The starting design was a 74-residue minibinder set against bacterioferritin, an iron-storage protein, from Sporomusa.

Target sequence: MKGNPQLIETLNSLLADELSAINQYIVHSEMCANWGYDKLHNRFEQRAISEMKHAEKLIARILFLEGTPIVSKLKEIHIGSDIPKQLEYDHAAEEGAIAAYNAAIKLAGDVNDFATREILEEILNDEDRHIDGIEELQDQISHMTLPIFLTTQVE

Starting binder sequence: GQKQIISDLETFYRVLRRDGFSDLAVVYAMLIPEFKAAYNAGDDKEFERLTKKYGLYINLAAYFARKARREANQ

Backbone model:
């Protein structure tokens, strides 16, 4: 099916965001593993895998709309030197994703592509869960301090 | 080196297919021949250009290929 060109361009922008987020979260995950915080390592890796599922859905939809997935335009990533900075950068990435998905959902509705809108709404629900999970960790650090929080993240 | 990059890309391609990421796997299926062509031609400048352009894909492949190799040894 031939899709709306502006919508396909927007889906490719979301795909670039997703691919960049996967890398940012994997680097943060690997840093946590190197520090011995295996619970954080696993949690960040699972979020990266969730973003891989989003990229999968976007690629499939772009192809269905007879678009070409653009894989050569990636966005800047931000690597935190410590866990609070990692959470700050990852929170910002999720906030940006939520804003971009909301705008894309509106566009999909405006061009009467409600099947794309439904796909994007499902992904947005995942992004809400991701940011809630990040805020939970930030709250725990605020409540118990970083050193105490980190004792709960080994193994 | 260049051989390790291609090996990581190929390993991750197989992991993606195994785990049901067939559309992401298509991305790697498109990239692997470009890296192989530059490698087989001995075109180090082209290989470096591809490495800079697709660095995030190489990073993901290295991570998940290493993970897959560890799992295979258990």
């Amino acid at each position: 099916m031939k899709g709306n060109p502006q919508l396909i361009e927007t889906l490719n922008s979301l795909l670039a965001d997703e691919l960049s987020a996967i890398n940012q979260y994997i680097v943060h995950s690997e840093m946590c593993a190197n520090w011995g915080y295996d619970k954080l390592h696993n949690r960040f890796e699972q979020r990266a895998i969730s973003e891989m599922k989003h990229a999968e859905k976007l690629i499939a939809r772009i192809l269905f709309l007879e678009g070409t997935p653009i894989v050569s335009k990636l966005k800047e990533i931000h690597i935190g030197s410590d866990i609070p900075k990692q959470l700050e950068y990852d929170h910002a990435a999720e906030e940006g994703a939520i804003a971009a998905y909301n705008a894309a959902i509106k566009l999909a509705g405006d061009v009467n592509d409600f099947a794309t809108r439904e796909i994007l709404e499902e992904i947005l629900n995942d992004e809400d869960r991701h940011i809630d999970g990040i805020e939970e960790l930030q709250d725990q650090i605020s409540h118990m301090t970083l050193p105490i929080f980190l004792t709960t993240q080994v193994e | 080196g260049q051989k390790q990059i291609i090996s990581d890309l190929e390993t991750f391609y197989r992991v993606l297919r195994r785990d049901g990421f067939s559309d992401l796997a298509v991305v790697y299926a498109m990239l692997i021949p470009e890296f192989k062509a530059a490698y087989n031609a001995g075109d180090d400048k082209e290989f470096e250009r591809l490495t800079k352009k697709y660095g995030l894909y190489i990073n993901l492949a290295a991570y998940f290929a290493r993970k897959a190799r560890r799992e295979a040894n258990q």

All structures and binding effects described here were computed, and none was measured.

The binder's third helix lay along the target's helical surface, with L60, Y63 and F64 covering target I22, N23 and I26, while binder R66 and K67 formed salt bridges to target E30 and E45. Earlier in that helix, Y54 and Y57 met a target loop at V71. Binder F12 and F21 converged on target M52, and the backbone at the start of the second helix hydrogen-bonded to target E56.

## Variant 1: L56→F

The swap L56→F, in the binder's third helix, was predicted to be harmful. Leucine had rested against target N23 and L74, with a backbone hydrogen bond to N23. Phenylalanine also reached target L19, but that bond disappeared, as did the one from binder N59 to N23. The ring may have been too bulky for a close approach.

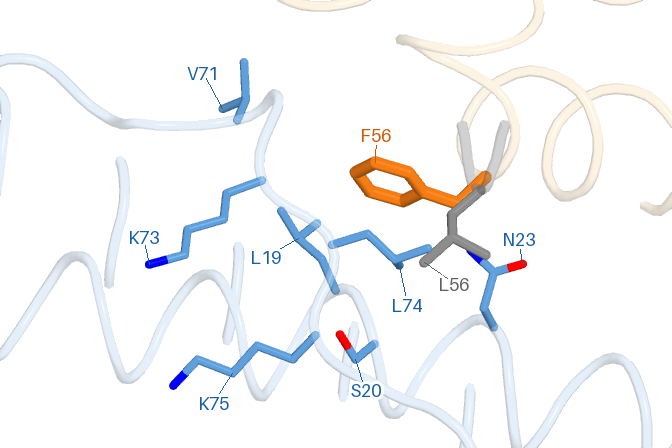
L56→F near target L19, N23 and L74, with the old side chain gray, the new one orange and target residues blue. The close-ups each come from a single predicted structure, whose polar contacts are dashed; a bond that most other predictions lack is treated as absent in the text.

## Variant 2: F21→V

With F21→V, in the loop before the second helix, the binder ranked far lower than the start. Phenylalanine had lain across target M52 and K53, whereas the valine variant could not be placed reliably. A short, branched side chain probably could not span that surface.

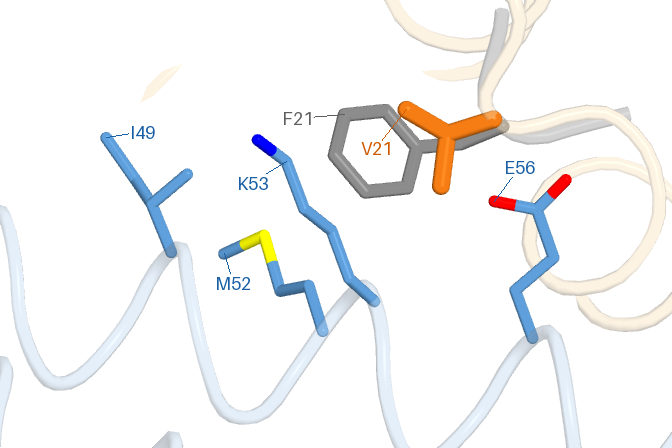
F21→V beside target I49, M52, K53 and E56.

## Variant 3: L56→G

L56→G outperformed the start in silico and became the running best. Glycine gave up leucine's packing on target N23 and L74 but kept the backbone bond to N23. Binder M30 and L31 now reached target V71, and binder Y57 moved its hydrogen bond from the backbone of target V71 to that of S72. Taken with the phenylalanine result, this suggested that less bulk here let neighboring residues settle better.

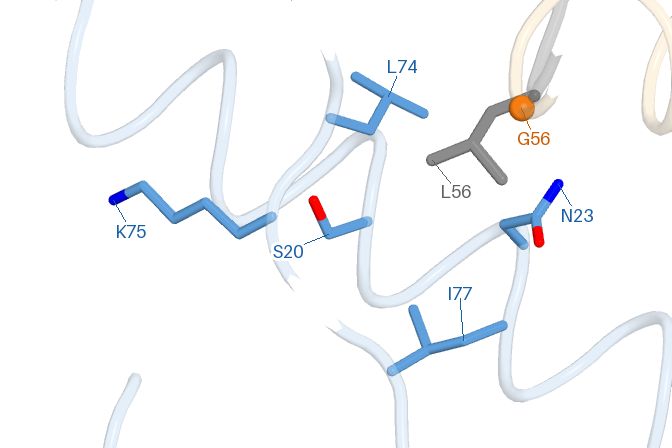
L56→G near target S20, N23 and L74.

## Variant 4: F12→V

F12→V, in the first helix, was expected to reduce affinity sharply relative to the running best. The ring had touched target M52, but valine found no lasting partner. The binder shifted, and its F21 and V27 lost contact with target K53 and V71, respectively. The large side chain seemed to help position the whole binder.

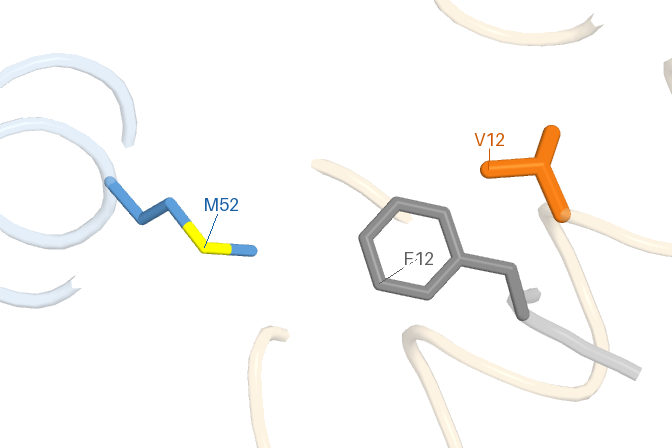
F12→V opposite target M52.

## Variant 5: F21→N

Placing asparagine in the binder's loop, F21→N, was predicted to be very harmful. In the running best, F21 leaned on target M52, K53 and E56; without it, no dependable binding arrangement emerged. A small polar amide was probably a poor match for methionine and the nonpolar stems of the charged residues.

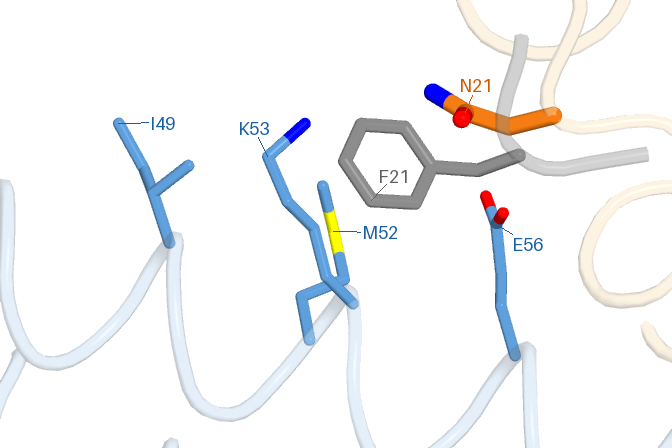
F21→N with target I49, M52, K53 and E56.

## Variant 6: K52→H

The third-helix swap K52→H ranked lower than the running best. Lysine had only grazed target K73, and histidine made no consistent contact. Binder M30 and L31 left target V71, and the bond from binder Y57 returned to the V71 backbone. This reversal of the changes seen with G56 may have mattered, though the local contacts did not explain it.

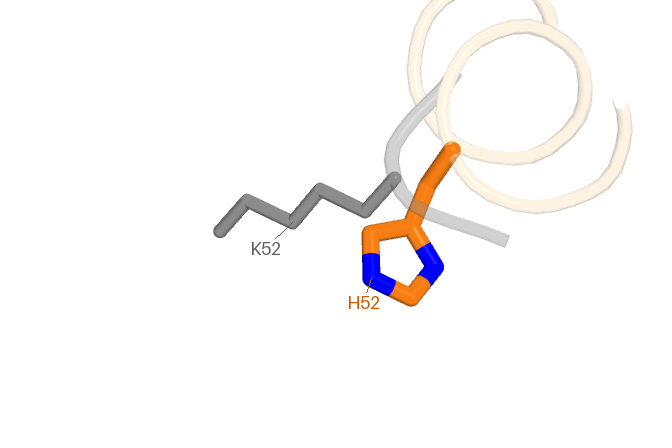
K52→H, with no target residue near enough to be drawn.

## Variant 7: K67→R

K67→R, late in the third helix, underperformed in silico. Lysine had formed a salt bridge with target E45, while arginine merely brushed E45 and I49. Binder M30 and L31 again lost target V71. Since the charge was unchanged, the shape and reach of the side chain appeared to matter.

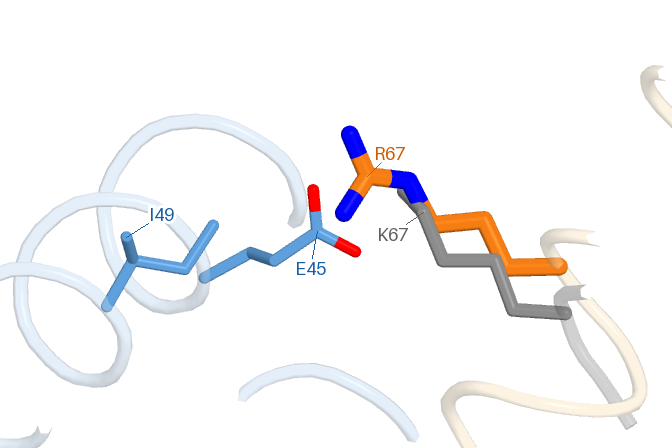
K67→R beside target E45 and I49.

## Variant 8: L60→I

L60→I, midway along the third helix, was expected to enhance affinity and joined G56 in the running best. Both isomers sat against target I22, N23 and I26. The gains came farther along the helix: Y63 hydrogen-bonded to target S29, F64 reached target I49, and K67 added packing against target E45. Branching nearer the backbone may have adjusted how the helix lay.

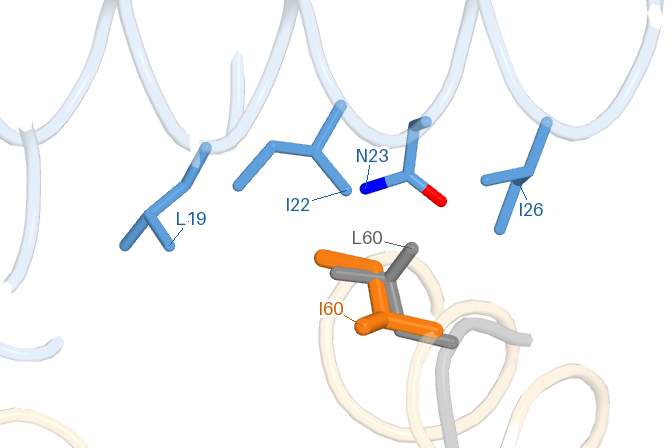
L60→I among target L19, I22, N23 and I26.

## Variant 9: V27→Y

The variant carrying V27→Y, in the second helix, ranked far lower. Valine had fitted against target I59 and V71. Tyrosine kept V71 but traded I59 for target P69, and binder Y54 lost its own contact with V71. The site probably lacked room for so long a side chain.

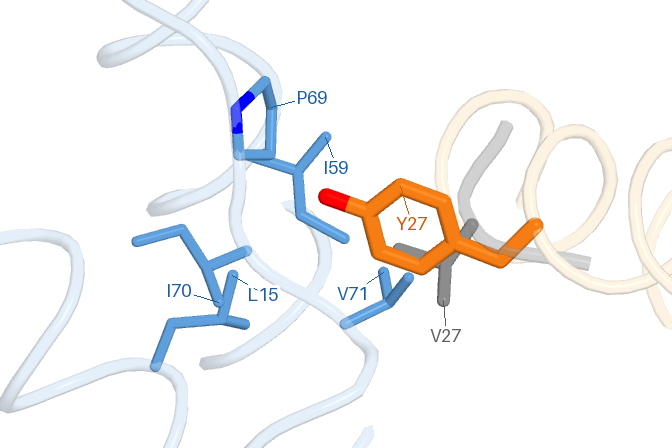
V27→Y near target I59, P69 and V71.

## Variant 10: V26→M

V26→M was predicted to be harmless but no real help, so the running best stayed. This second-helix valine had no persistent target contact, whereas methionine extended to target L63. That extra hydrophobic contact, apparently peripheral, seemed to count for little.

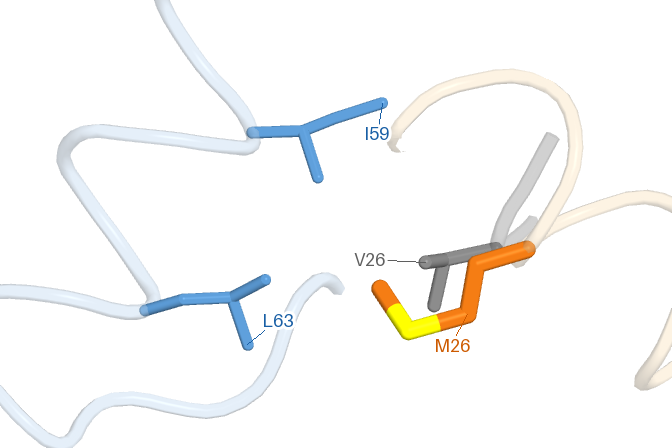
V26→M near target I59 and L63.

## Variant 11: N59→F

Reduced affinity was expected from N59→F in the third helix. Asparagine's hydrogen bond to target N23 gave way to ring packing on target N23, I26 and V27. Meanwhile, binder Y63 lost its bond to target S29, and binder K67 its packing on target E45. Accommodating the ring may have disturbed the helix farther along.

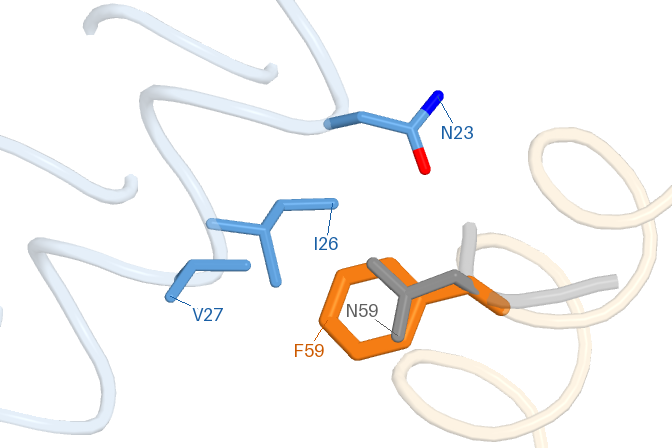
N59→F facing target N23, I26 and V27.

## Variant 12: Y57→K

Y57→K, in the third helix, underperformed by a wide margin in silico. Tyrosine had spanned target L19, V71, S72 and L74 and bonded to the S72 backbone. Lysine engaged only V71, through packing and a hydrogen bond to its backbone. A charged group was probably ill suited to this largely nonpolar patch.

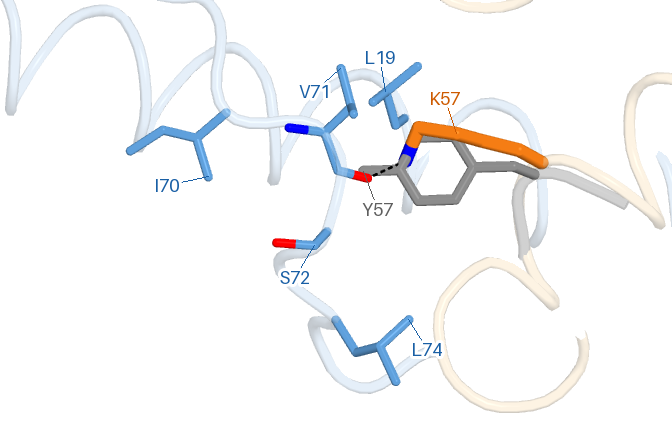
Y57→K beside target L19, V71, S72 and L74.

## Variant 13: Y57→M

At the same position, Y57→M was predicted to be helpful, and it was carried forward with G56 and I60. Methionine retained target L19 and V71 while giving up S72 and L74. Binder L24 also lost target M52, and binder N59 its bond to target N23. The contact losses did not explain the gain, but the contrast with lysine suggested that a nonpolar fit against L19 and V71 mattered more than hydrogen bonding.

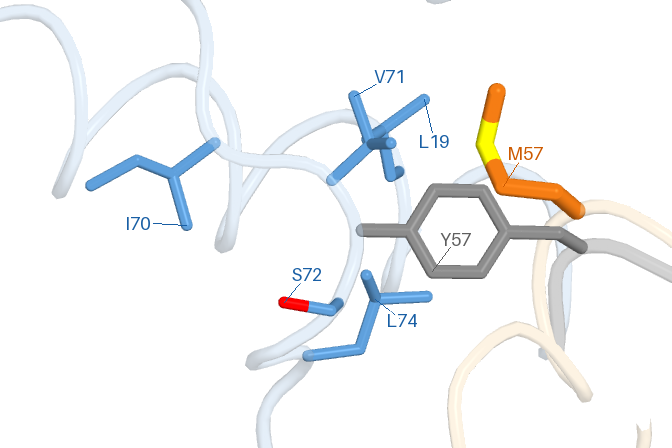
Y57→M beside target L19, V71, S72 and L74.

## Variant 14: F21→R

The loop swap F21→R ranked far lower than the new running best. Phenylalanine had covered target M52, K53 and E56, and with arginine the binder's placement became uncertain. Like valine and asparagine, arginine lacked the broad hydrophobic ring that this site seemed to need.

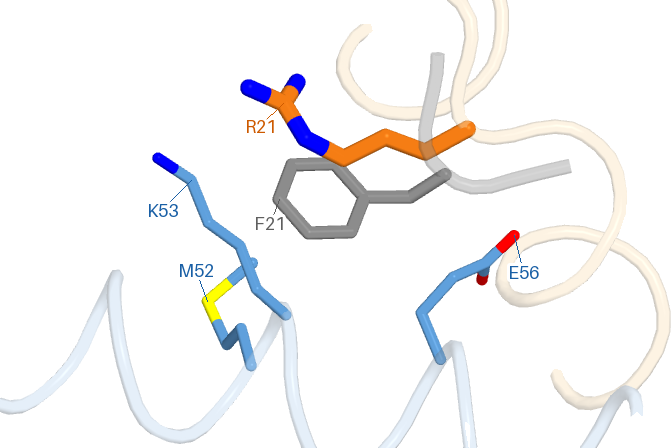
F21→R, laid onto the earlier design's pose, near target M52, K53 and E56.

## Variant 15: L24→I

L24→I, early in the second helix, left predicted affinity about the same and was not kept. Isoleucine lay against target M52 and E56 where leucine had touched target I59, and the backbone bond to E56 persisted. One set of packing contacts apparently compensated for the other.

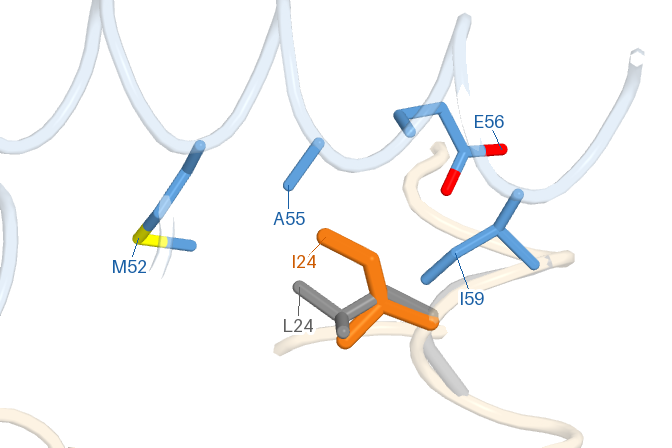
L24→I among target M52, A55, E56 and I59.

## Variant 16: Y54→L

A large loss of affinity was expected for Y54→L in the third helix. Tyrosine had rested on target V71 and S72, but the leucine variant yielded no trustworthy complex. The flat ring may have supported this target loop in a way that leucine could not.

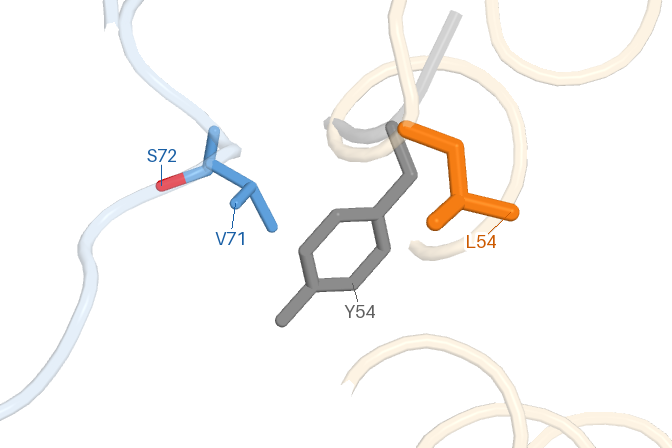
Y54→L, laid onto the earlier design's pose, beside target V71 and S72.

## Variant 17: F64→L

F64→L, also in the third helix, was predicted to be strongly harmful. Phenylalanine had bridged target I26, I49 and M52, whereas leucine reached only M52. Binder Y63 also lost its bond to target S29. The smaller side chain probably left this hydrophobic surface underfilled.

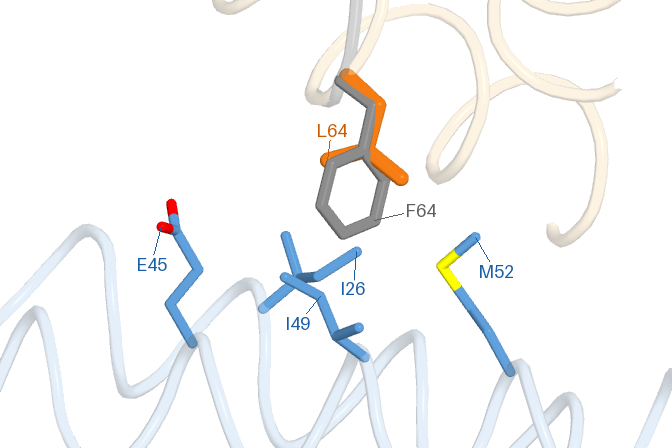
F64→L near target I26, E45, I49 and M52.

## The final design and the target's preferences

The best design overall was variant 13, which combined L56→G, L60→I and Y57→M. It ranked far higher than the start, and its interface was predicted with confidence.

Final binder sequence: GQKQIISDLETFYRVLRRDGFSDLAVVYAMLIPEFKAAYNAGDDKEFERLTKKYGGMINIAAYFARKARREANQ

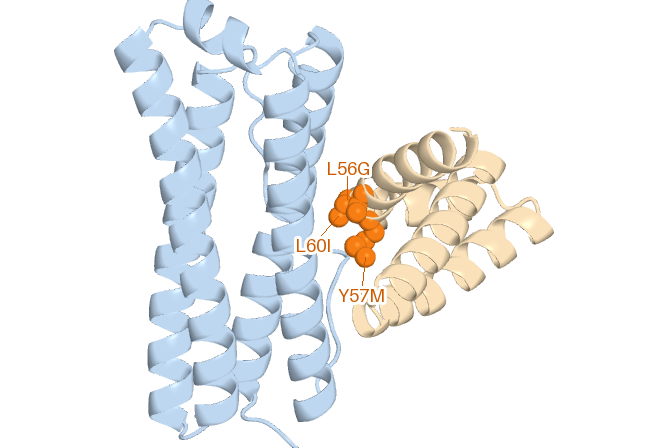
The final complex, with the target pale blue, the binder pale orange and side chains that differ from the start as orange spheres.

The predictions favored aromatic rings at binder positions 12, 21 and 64, gathered around target M52, and tyrosine at 54 against the target's V71 loop. Near that loop they preferred a compact valine at binder 27 and a flexible, nonpolar methionine at 57. Facing target N23, glycine at binder 56 and isoleucine at 60 did best among the residues tried. The favored interface also retained polar links: binder K67 and Y63 to target E45, binder R66 to target E30, and the backbone of binder residues 22 to 24 to target E56.

The predictions argued against replacing the rings at binder 12, 21, 54 and 64 with smaller aliphatic groups, adding aromatic bulk at 27, 56 or 59, or placing a positive charge at 21 or 57. They also preferred lysine to histidine at binder 52 and to arginine at 67. Binder positions 24 and 26 each tolerated another hydrophobic residue, without predicted benefit.